Shaping a minibinder against a Labedella cyclase

A proline sits in a loop of our target, a cyclase from Labedella, with a glycine on one side and a phenylalanine on the other. That loop and the strands nearby form the site for an 85-residue minibinder. Every structure and every verdict on binding here comes from computation, and nothing has been measured.

The target sequence, possibly one domain of the protein: MTVRLHLETVLPVPPGVAFDLARDLDAHLASMRSSGERIVAGRTGGLIGAGEFVAWRARHLGLPFTLMSRITAFEEGEMFVDEEIAGPFRSLRHEHRFSGHPDGCLMTDHIVFQAPFGPMGRVAERFVLERYMRELIEERNRHLVGAARESRSFLSGTSAQP

The starting binder: MLFNDFEEIMEENLEDFEYFDEEFRKNLKKRTLAKVKEEYGLDLKDNYSLTFKNVEGYIAVTLEHEELPFPFPTVFKKPKEEEEE

Computed backbone of the complex, before any changes:
Amino acid sequence: MTVRLHLETVLPVPPGVAFDLARDLDAHLASMRSSGERIVAGRTGGLIGAGEFVAWRARHLGLPFTLMSRITAFEEGEMFVDEEIAGPFRSLRHEHRFSGHPDGCLMTDHIVFQAPFGPMGRVAERFVLERYMRELIEERNRHLVGAARESRSFLSGTSAQP
Amino acid sequence: MLFNDFEEIMEENLEDFEYFDEEFRKNLKKRTLAKVKEEYGLDLKDNYSLTFKNVEGYIAVTLEHEELPFPFPTVFKKPKEEEEE
């Protein structure tokens, strides 16, 4: 069973800045305190780029998750794709796109995944995993909006610019 | 051979890892099962599948079993070239 998610978020910074925020492993680690998320393999910080990989370990709903992902497509300032190498899904592909918006940047998330095998997993997958994944990505995106606002506020605070 | 001997092994890029022998796989399997016991309290004996993936300096071993809610990956660092003799 394939699940597809599409989310749109406006970030109050230019697309190039939003693009770098979205792939900043240090910003991601700072935003995921509630899940106890940590890196256990691959790139350990900074801006993840083409062909690089990272493995995350966290707990969600009391269950351990490990997800190892690689950047499989990368267009500087415009888009990148991460795909599961090893993780809780049979497959996971997450496309991130960044484009201009009157208020800064329109960031879109297109996520496609196949849930794991299990006797009862298919019934729960459709509703529970889709809702859970949406909530996780929405939480990540709220943190990105916050990070973008801090970046803009700092620059405004250092100059009398508009 | 439909009982305890089924292990599904999927290997990716392991042709480039010429030292990936049967003893090495058995060691990683043992360590993966130990991790499952640590995290889930389950002492799995049989009817599990293992997928081995070679990823730059690491091997990802993913275990699947019907008692687990989803696939369970464990990531191991590869031995360094200058291992003790």

In the starting model, the binder's Phe70 and Pro71 meet that proline, the target's Pro88. The binder's strands lie against the target's Phe53, Met68 and Ile85, and its second helix reaches the target's Arg57 and Pro64. Each step mutates the binder and is compared with the reference, the best design up to that point.

Suppose T62L is introduced into the binder's third strand. What happens to its predicted binding?

Result: It weakens greatly. Thr62 only grazes the target's Ala86, and with leucine there the model cannot place the binder with confidence. Leucine may be too long for the space, or less suited to a strand than the beta-branched threonine, but we have no reliable new contacts to check.

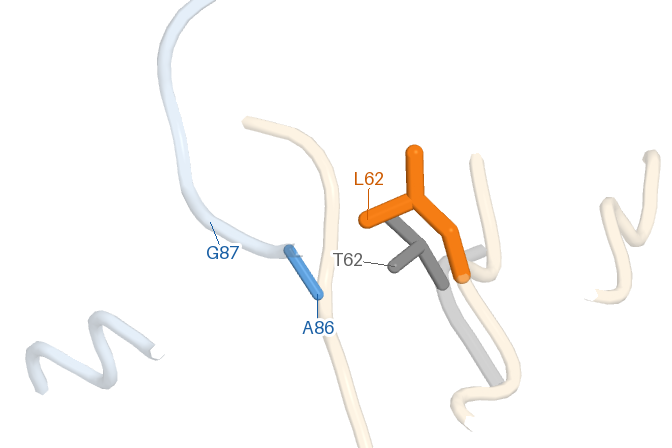
T62L near the target's Ala86 and Gly87, with the old side chain gray, the new one orange and target residues blue. The close-ups each come from a single predicted structure, whose polar contacts are dashed; only those that persist from model to model count as bonds in the text.

Is the E56I variant, altered in the loop before that strand, predicted to bind less well than the reference?

Result: Yes, far less well. Glu56 rests against the target's Phe53, so a hydrophobic replacement might seem attractive, yet no dependable pose emerges. Perhaps this loop needs a polar or charged side chain.

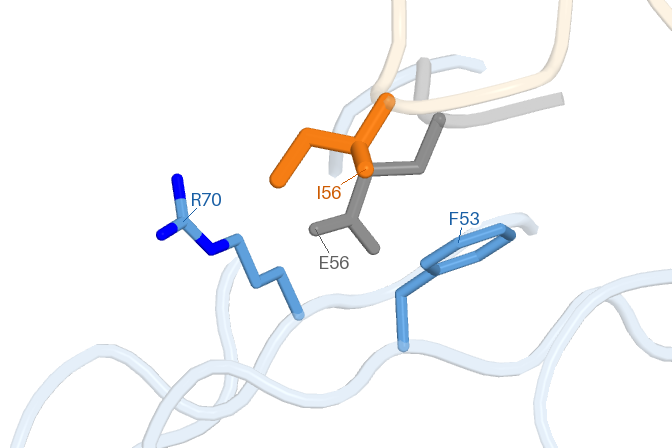
E56I with the target's Phe53 and Arg70.

Judge P73V, in the binder's fourth strand: does predicted binding drop?

Result: No, it climbs, and this variant becomes the reference. Valine touches the target's Thr66, Ala86 and Gly87 just as proline did, while the binder's Val75 loses touch with the target's Ala41. The contacts do not explain the gain. Plausibly valine, which favors strands and restores a backbone NH, steadies the binder's sheet.

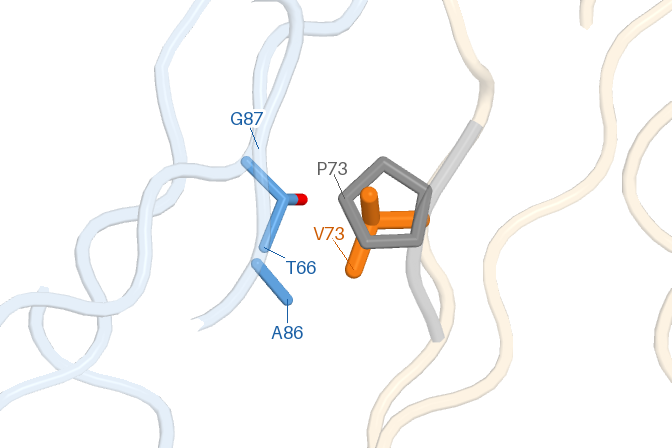
P73V with the target's Thr66, Ala86 and Gly87.

Could you tell me whether E39K, in the second helix, is likely to hurt the interaction?

Result: Yes, it likely hurts, so Glu39 stays. The glutamate forms salt bridges with the target's Arg57 and Arg59. Lysine keeps the contact with the target's Pro64 but gives up those bridges, and a positive charge is presumably unwelcome near arginines.

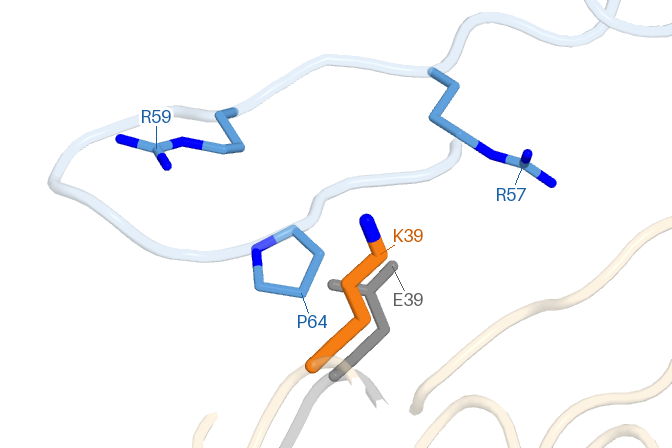
E39K with the target's Arg57, Arg59 and Pro64.

Tell me whether P71K, in the loop before the fourth strand, leaves predicted binding better or worse.

Result: Better, and we carry it forward alongside Val73. Pro71 lay against the target's Pro88 and Pro116. Lys71 trades Pro116 for Phe89 and Arg90, and its backbone hydrogen-bonds to that of Pro88. Proline has no backbone NH to donate, so replacing it may be what permits this pairing. Elsewhere, the binder's Tyr40 gains a hydrogen bond to the backbone of the target's Pro64, its Phe70 shifts from the target's Leu63 to Leu129, and its Glu39 lets go of the target's Arg59.

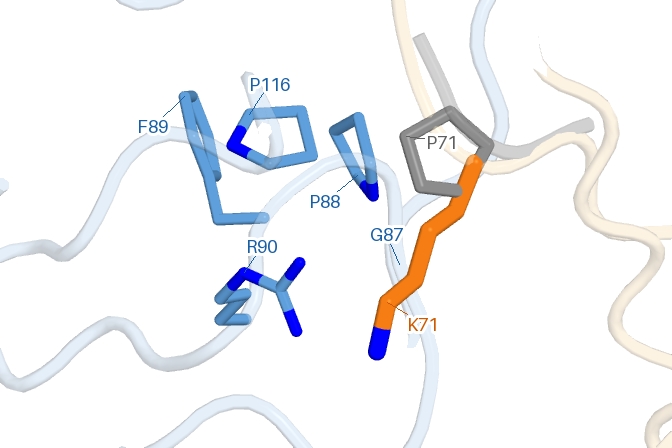
P71K with the target's Gly87, Pro88, Phe89, Arg90 and Pro116.

Suppose we make F70N, next door in the same loop. How does binding respond?

Result: It would probably weaken, so we keep Phe70. Its ring sits among the target's Phe65, Pro88, Pro116 and Leu129. Asparagine still meets the others but falls short of Leu129, and a small amide seems a poor match for such oily surroundings. The binder's Pro69 picks up the target's Leu63, while Tyr40 loses both that leucine and its hydrogen bond.

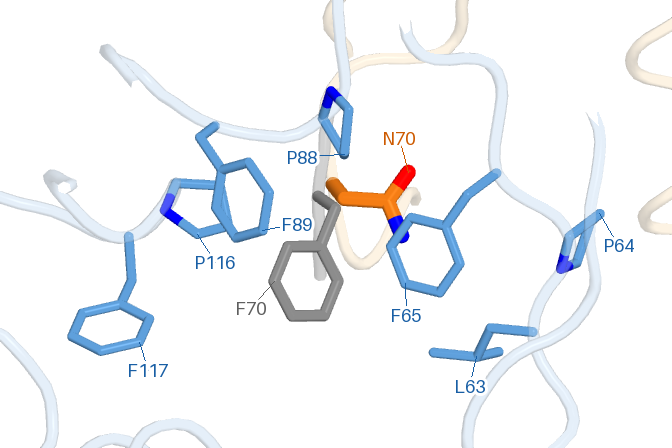
F70N with the target's Leu63, Phe65, Pro88, Pro116 and Phe117.

Does E85Q, at the binder's very end, make it bind less well in the model?

Result: No, about as well, and the reference stands. Neither glutamate nor glutamine makes lasting contact with the target, which probably explains why the lost charge matters so little.

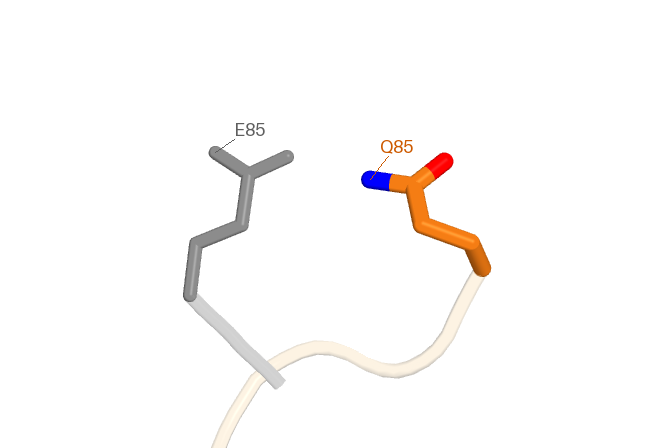
E85Q, with the old binder overlaid on the new pose and no target residue near enough to draw.

Judge the pair of loop mutations E56M and K71R: does predicted binding drop?

Result: Yes, it drops sharply, and we take neither. In the current reference, Glu56 has a salt bridge with the target's Arg70; methionine keeps only the contact with Phe53. Arg71 preserves the backbone bond to the target's Pro88 and hydrogen-bonds to the backbone of Phe89, but brings its positive charge close to Arg90. A lost attraction and a new repulsion could each contribute, and this step cannot separate them.

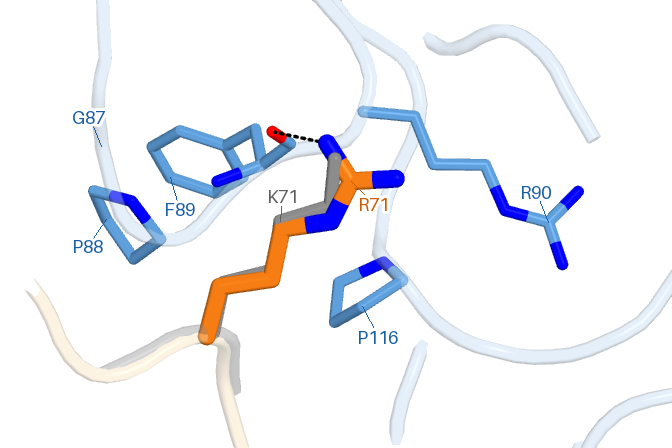
K71R with the target's Pro88, Phe89, Arg90 and Pro116.

Would you say that T62V, back in the third strand, is likely to hurt the interaction?

Result: No, it probably stays about the same, and the reference keeps Thr62. Valine turns the glancing touch on the target's Ala86 into a proper contact. It has nearly the shape of threonine, which may be why it is tolerated where leucine was not.

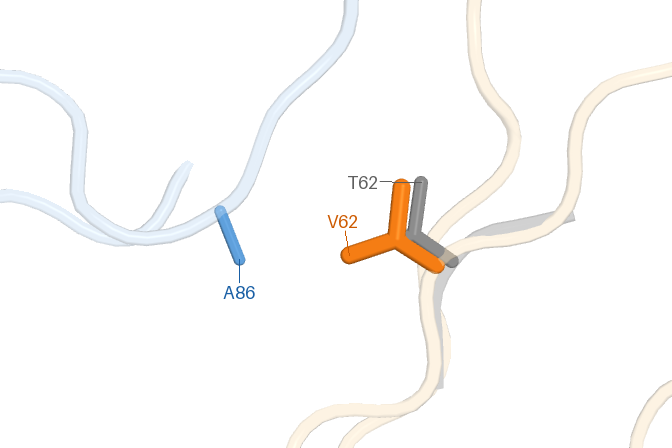
T62V with the target's Ala86.

Tell me whether F70D leaves the binder better or worse off in predicted binding.

Result: Worse, so Phe70 remains. Aspartate touches only the target's Pro88, abandoning Phe65, Pro116 and Leu129. The binder's Tyr40 again loses its hydrogen bond; Glu39 regains the target's Arg59 and Pro69 meets its Leu63, but not to any net benefit. As with asparagine, a short polar side chain appears unable to fill this hydrophobic patch.

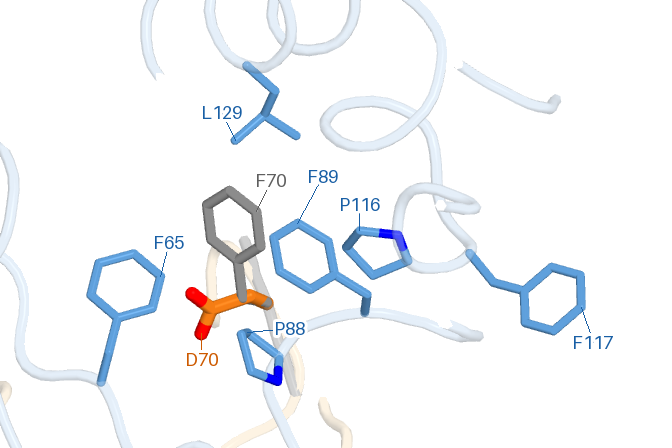
F70D with the target's Phe65, Pro88, Pro116, Phe117 and Leu129.

Suppose L33K, in the second helix, is introduced together with K71I. What happens to binding?

Result: It would probably weaken a great deal, and both are set aside. Position 33 has no stable target contact either way, though a lysine there might disturb the binder's own fold. Ile71 keeps the backbone bond to the target's Pro88 but exchanges Phe89 for Pro116. Meanwhile the binder's Phe70 loses the target's Pro116, and Glu39 loses Pro64. We cannot assign the fall to either mutation alone.

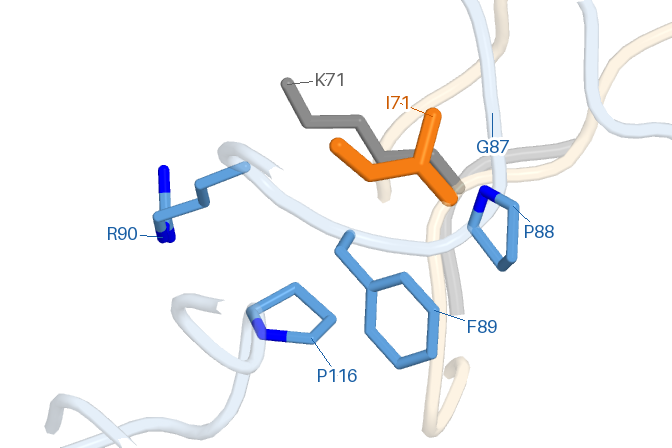
K71I with the target's Pro88, Phe89, Arg90 and Pro116.

Is the D16G variant, changed in the first helix, expected to bind less well than the reference?

Result: No, about as well, and it is not adopted. Glycine can loosen a helix, but this position stays clear of the target before and after.

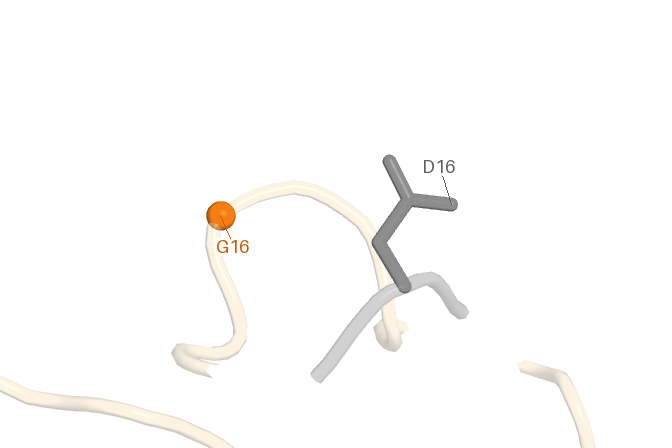
D16G, with the old binder overlaid on the new pose and no target residue in range.

Judge K53W, in the second strand: does modelled binding drop?

Result: No, it holds roughly steady, and Lys53 stays. Lysine lies against the target's Ile85 and hydrogen-bonds to its backbone. Tryptophan gives up that bond but covers both Ile85 and Ala86, and the binder's Thr62 also settles against that alanine. Added hydrophobic contact may offset the lost bond.

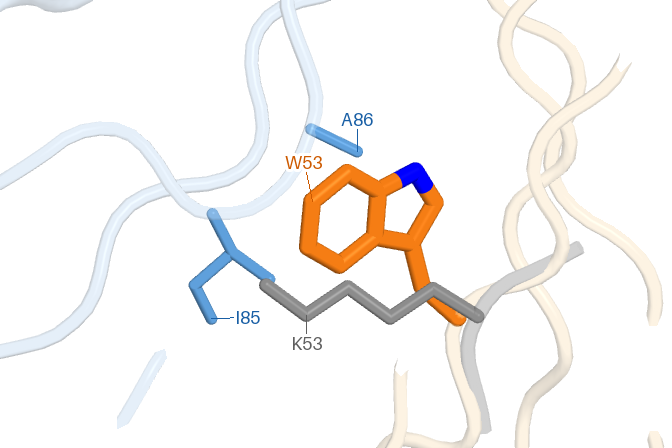
K53W with the target's Ile85 and Ala86.

Could you tell me whether Y40R, in the second helix, combined with T62V is likely to hurt the interaction?

Result: No, it should actually help, and both mutations enter the reference. Arg40 retains the tyrosine's contact with the target's Leu63 and its hydrogen bond to the backbone of Pro64, though it no longer leans on that proline. Val62 meets the target's Ala86, and the binder's Pro69 now reaches the target's Phe117. Since T62V alone changed little, the gain seems to need Arg40, by itself or with the valine. Its long, flexible side chain may let the binder seat differently.

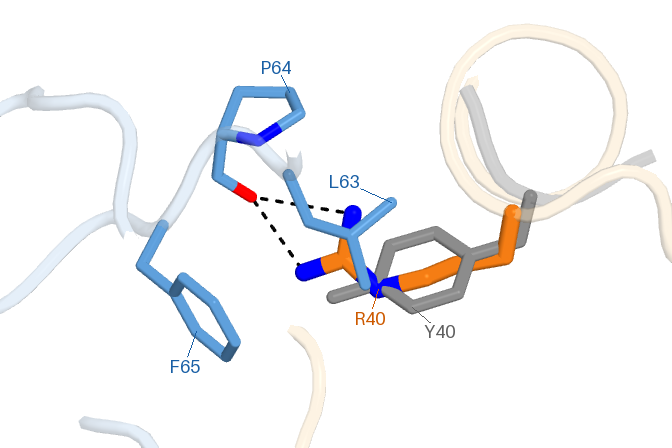
Y40R with the target's Leu63, Pro64 and Phe65.

Tell me whether E39Y with R40L, neighbors in that helix, leaves predicted binding better or worse.

Result: Far worse, so we keep Glu39 and Arg40. Tyr39 lies against the target's Arg57 and hydrogen-bonds to it, but cannot form a salt bridge. Leu40 touches the target's Pro64, losing both Leu63 and the bond to Pro64's backbone. Further off, the binder's Phe70 pulls away from the target's Pro116, Phe117 and Leu129. These helix contacts may help position that loop, though the share of each mutation is unknown.

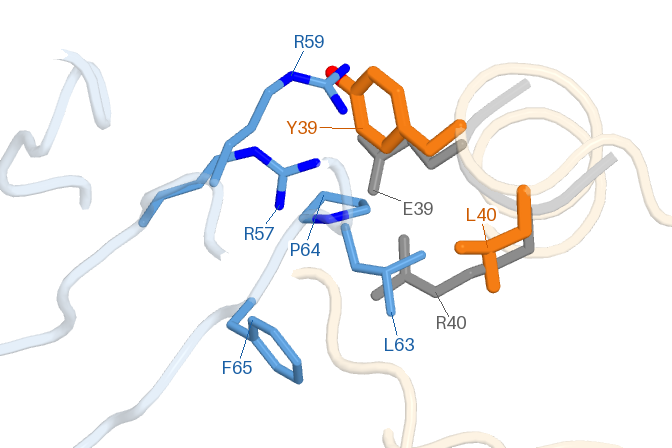
E39Y and R40L with the target's Arg57, Arg59, Leu63, Pro64 and Phe65.

Suppose D16G is paired with D21S, in a loop after the first helix. What happens to binding?

Result: Probably little change at all, and the reference stands. Neither position engages the target consistently, with or without its negative charge.

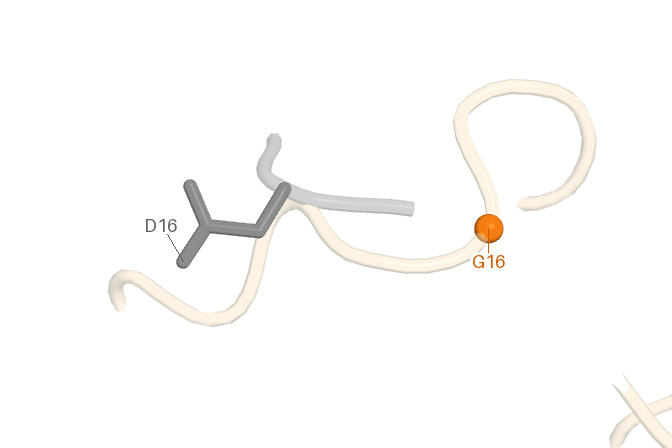
D16G, with the old binder superposed on the new pose and no target residue close enough to show.

The best design overall carries Y40R, T62V, P71K and P73V. Its modelled interface is confident, and it is predicted to bind far better than the starting binder.

Its sequence: MLFNDFEEIMEENLEDFEYFDEEFRKNLKKRTLAKVKEERGLDLKDNYSLTFKNVEGYIAVVLEHEELPFKFVTVFKKPKEEEEE

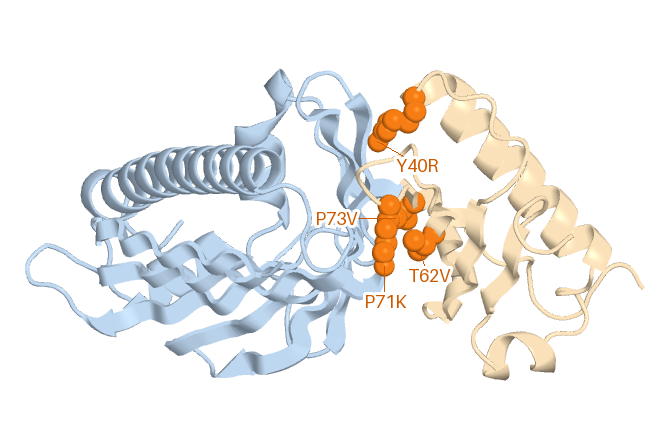
The whole final complex, with the target pale blue, the binder pale orange and side chains that differ from the start as orange spheres.

What, then, does this target want? Around its Pro88, the predictions favor a large hydrophobic residue at binder position 70, with phenylalanine reaching the target's Phe65, Pro116, Phe117 and Leu129. They favor lysine over proline at 71, where the backbone pairs with Pro88, and valine at 73. Position 62 suits a compact, beta-branched residue. The binder's Val55, Tyr58, Ala60 and Val75 complete the contact with the target's strands, although none was varied.

The predictions also favor glutamates at binder positions 39 and 56, facing the target's Arg57 and Arg70, and at 40 a long hydrogen-bond donor such as arginine for the backbone of the target's Pro64. They argue against a positive charge at 39, small polar residues at 70, leucine at 62 and hydrophobic replacements at 56. Position 53 accepts lysine or tryptophan, and the mutations tried at 16, 21 and 85, off the interface, make little predicted difference.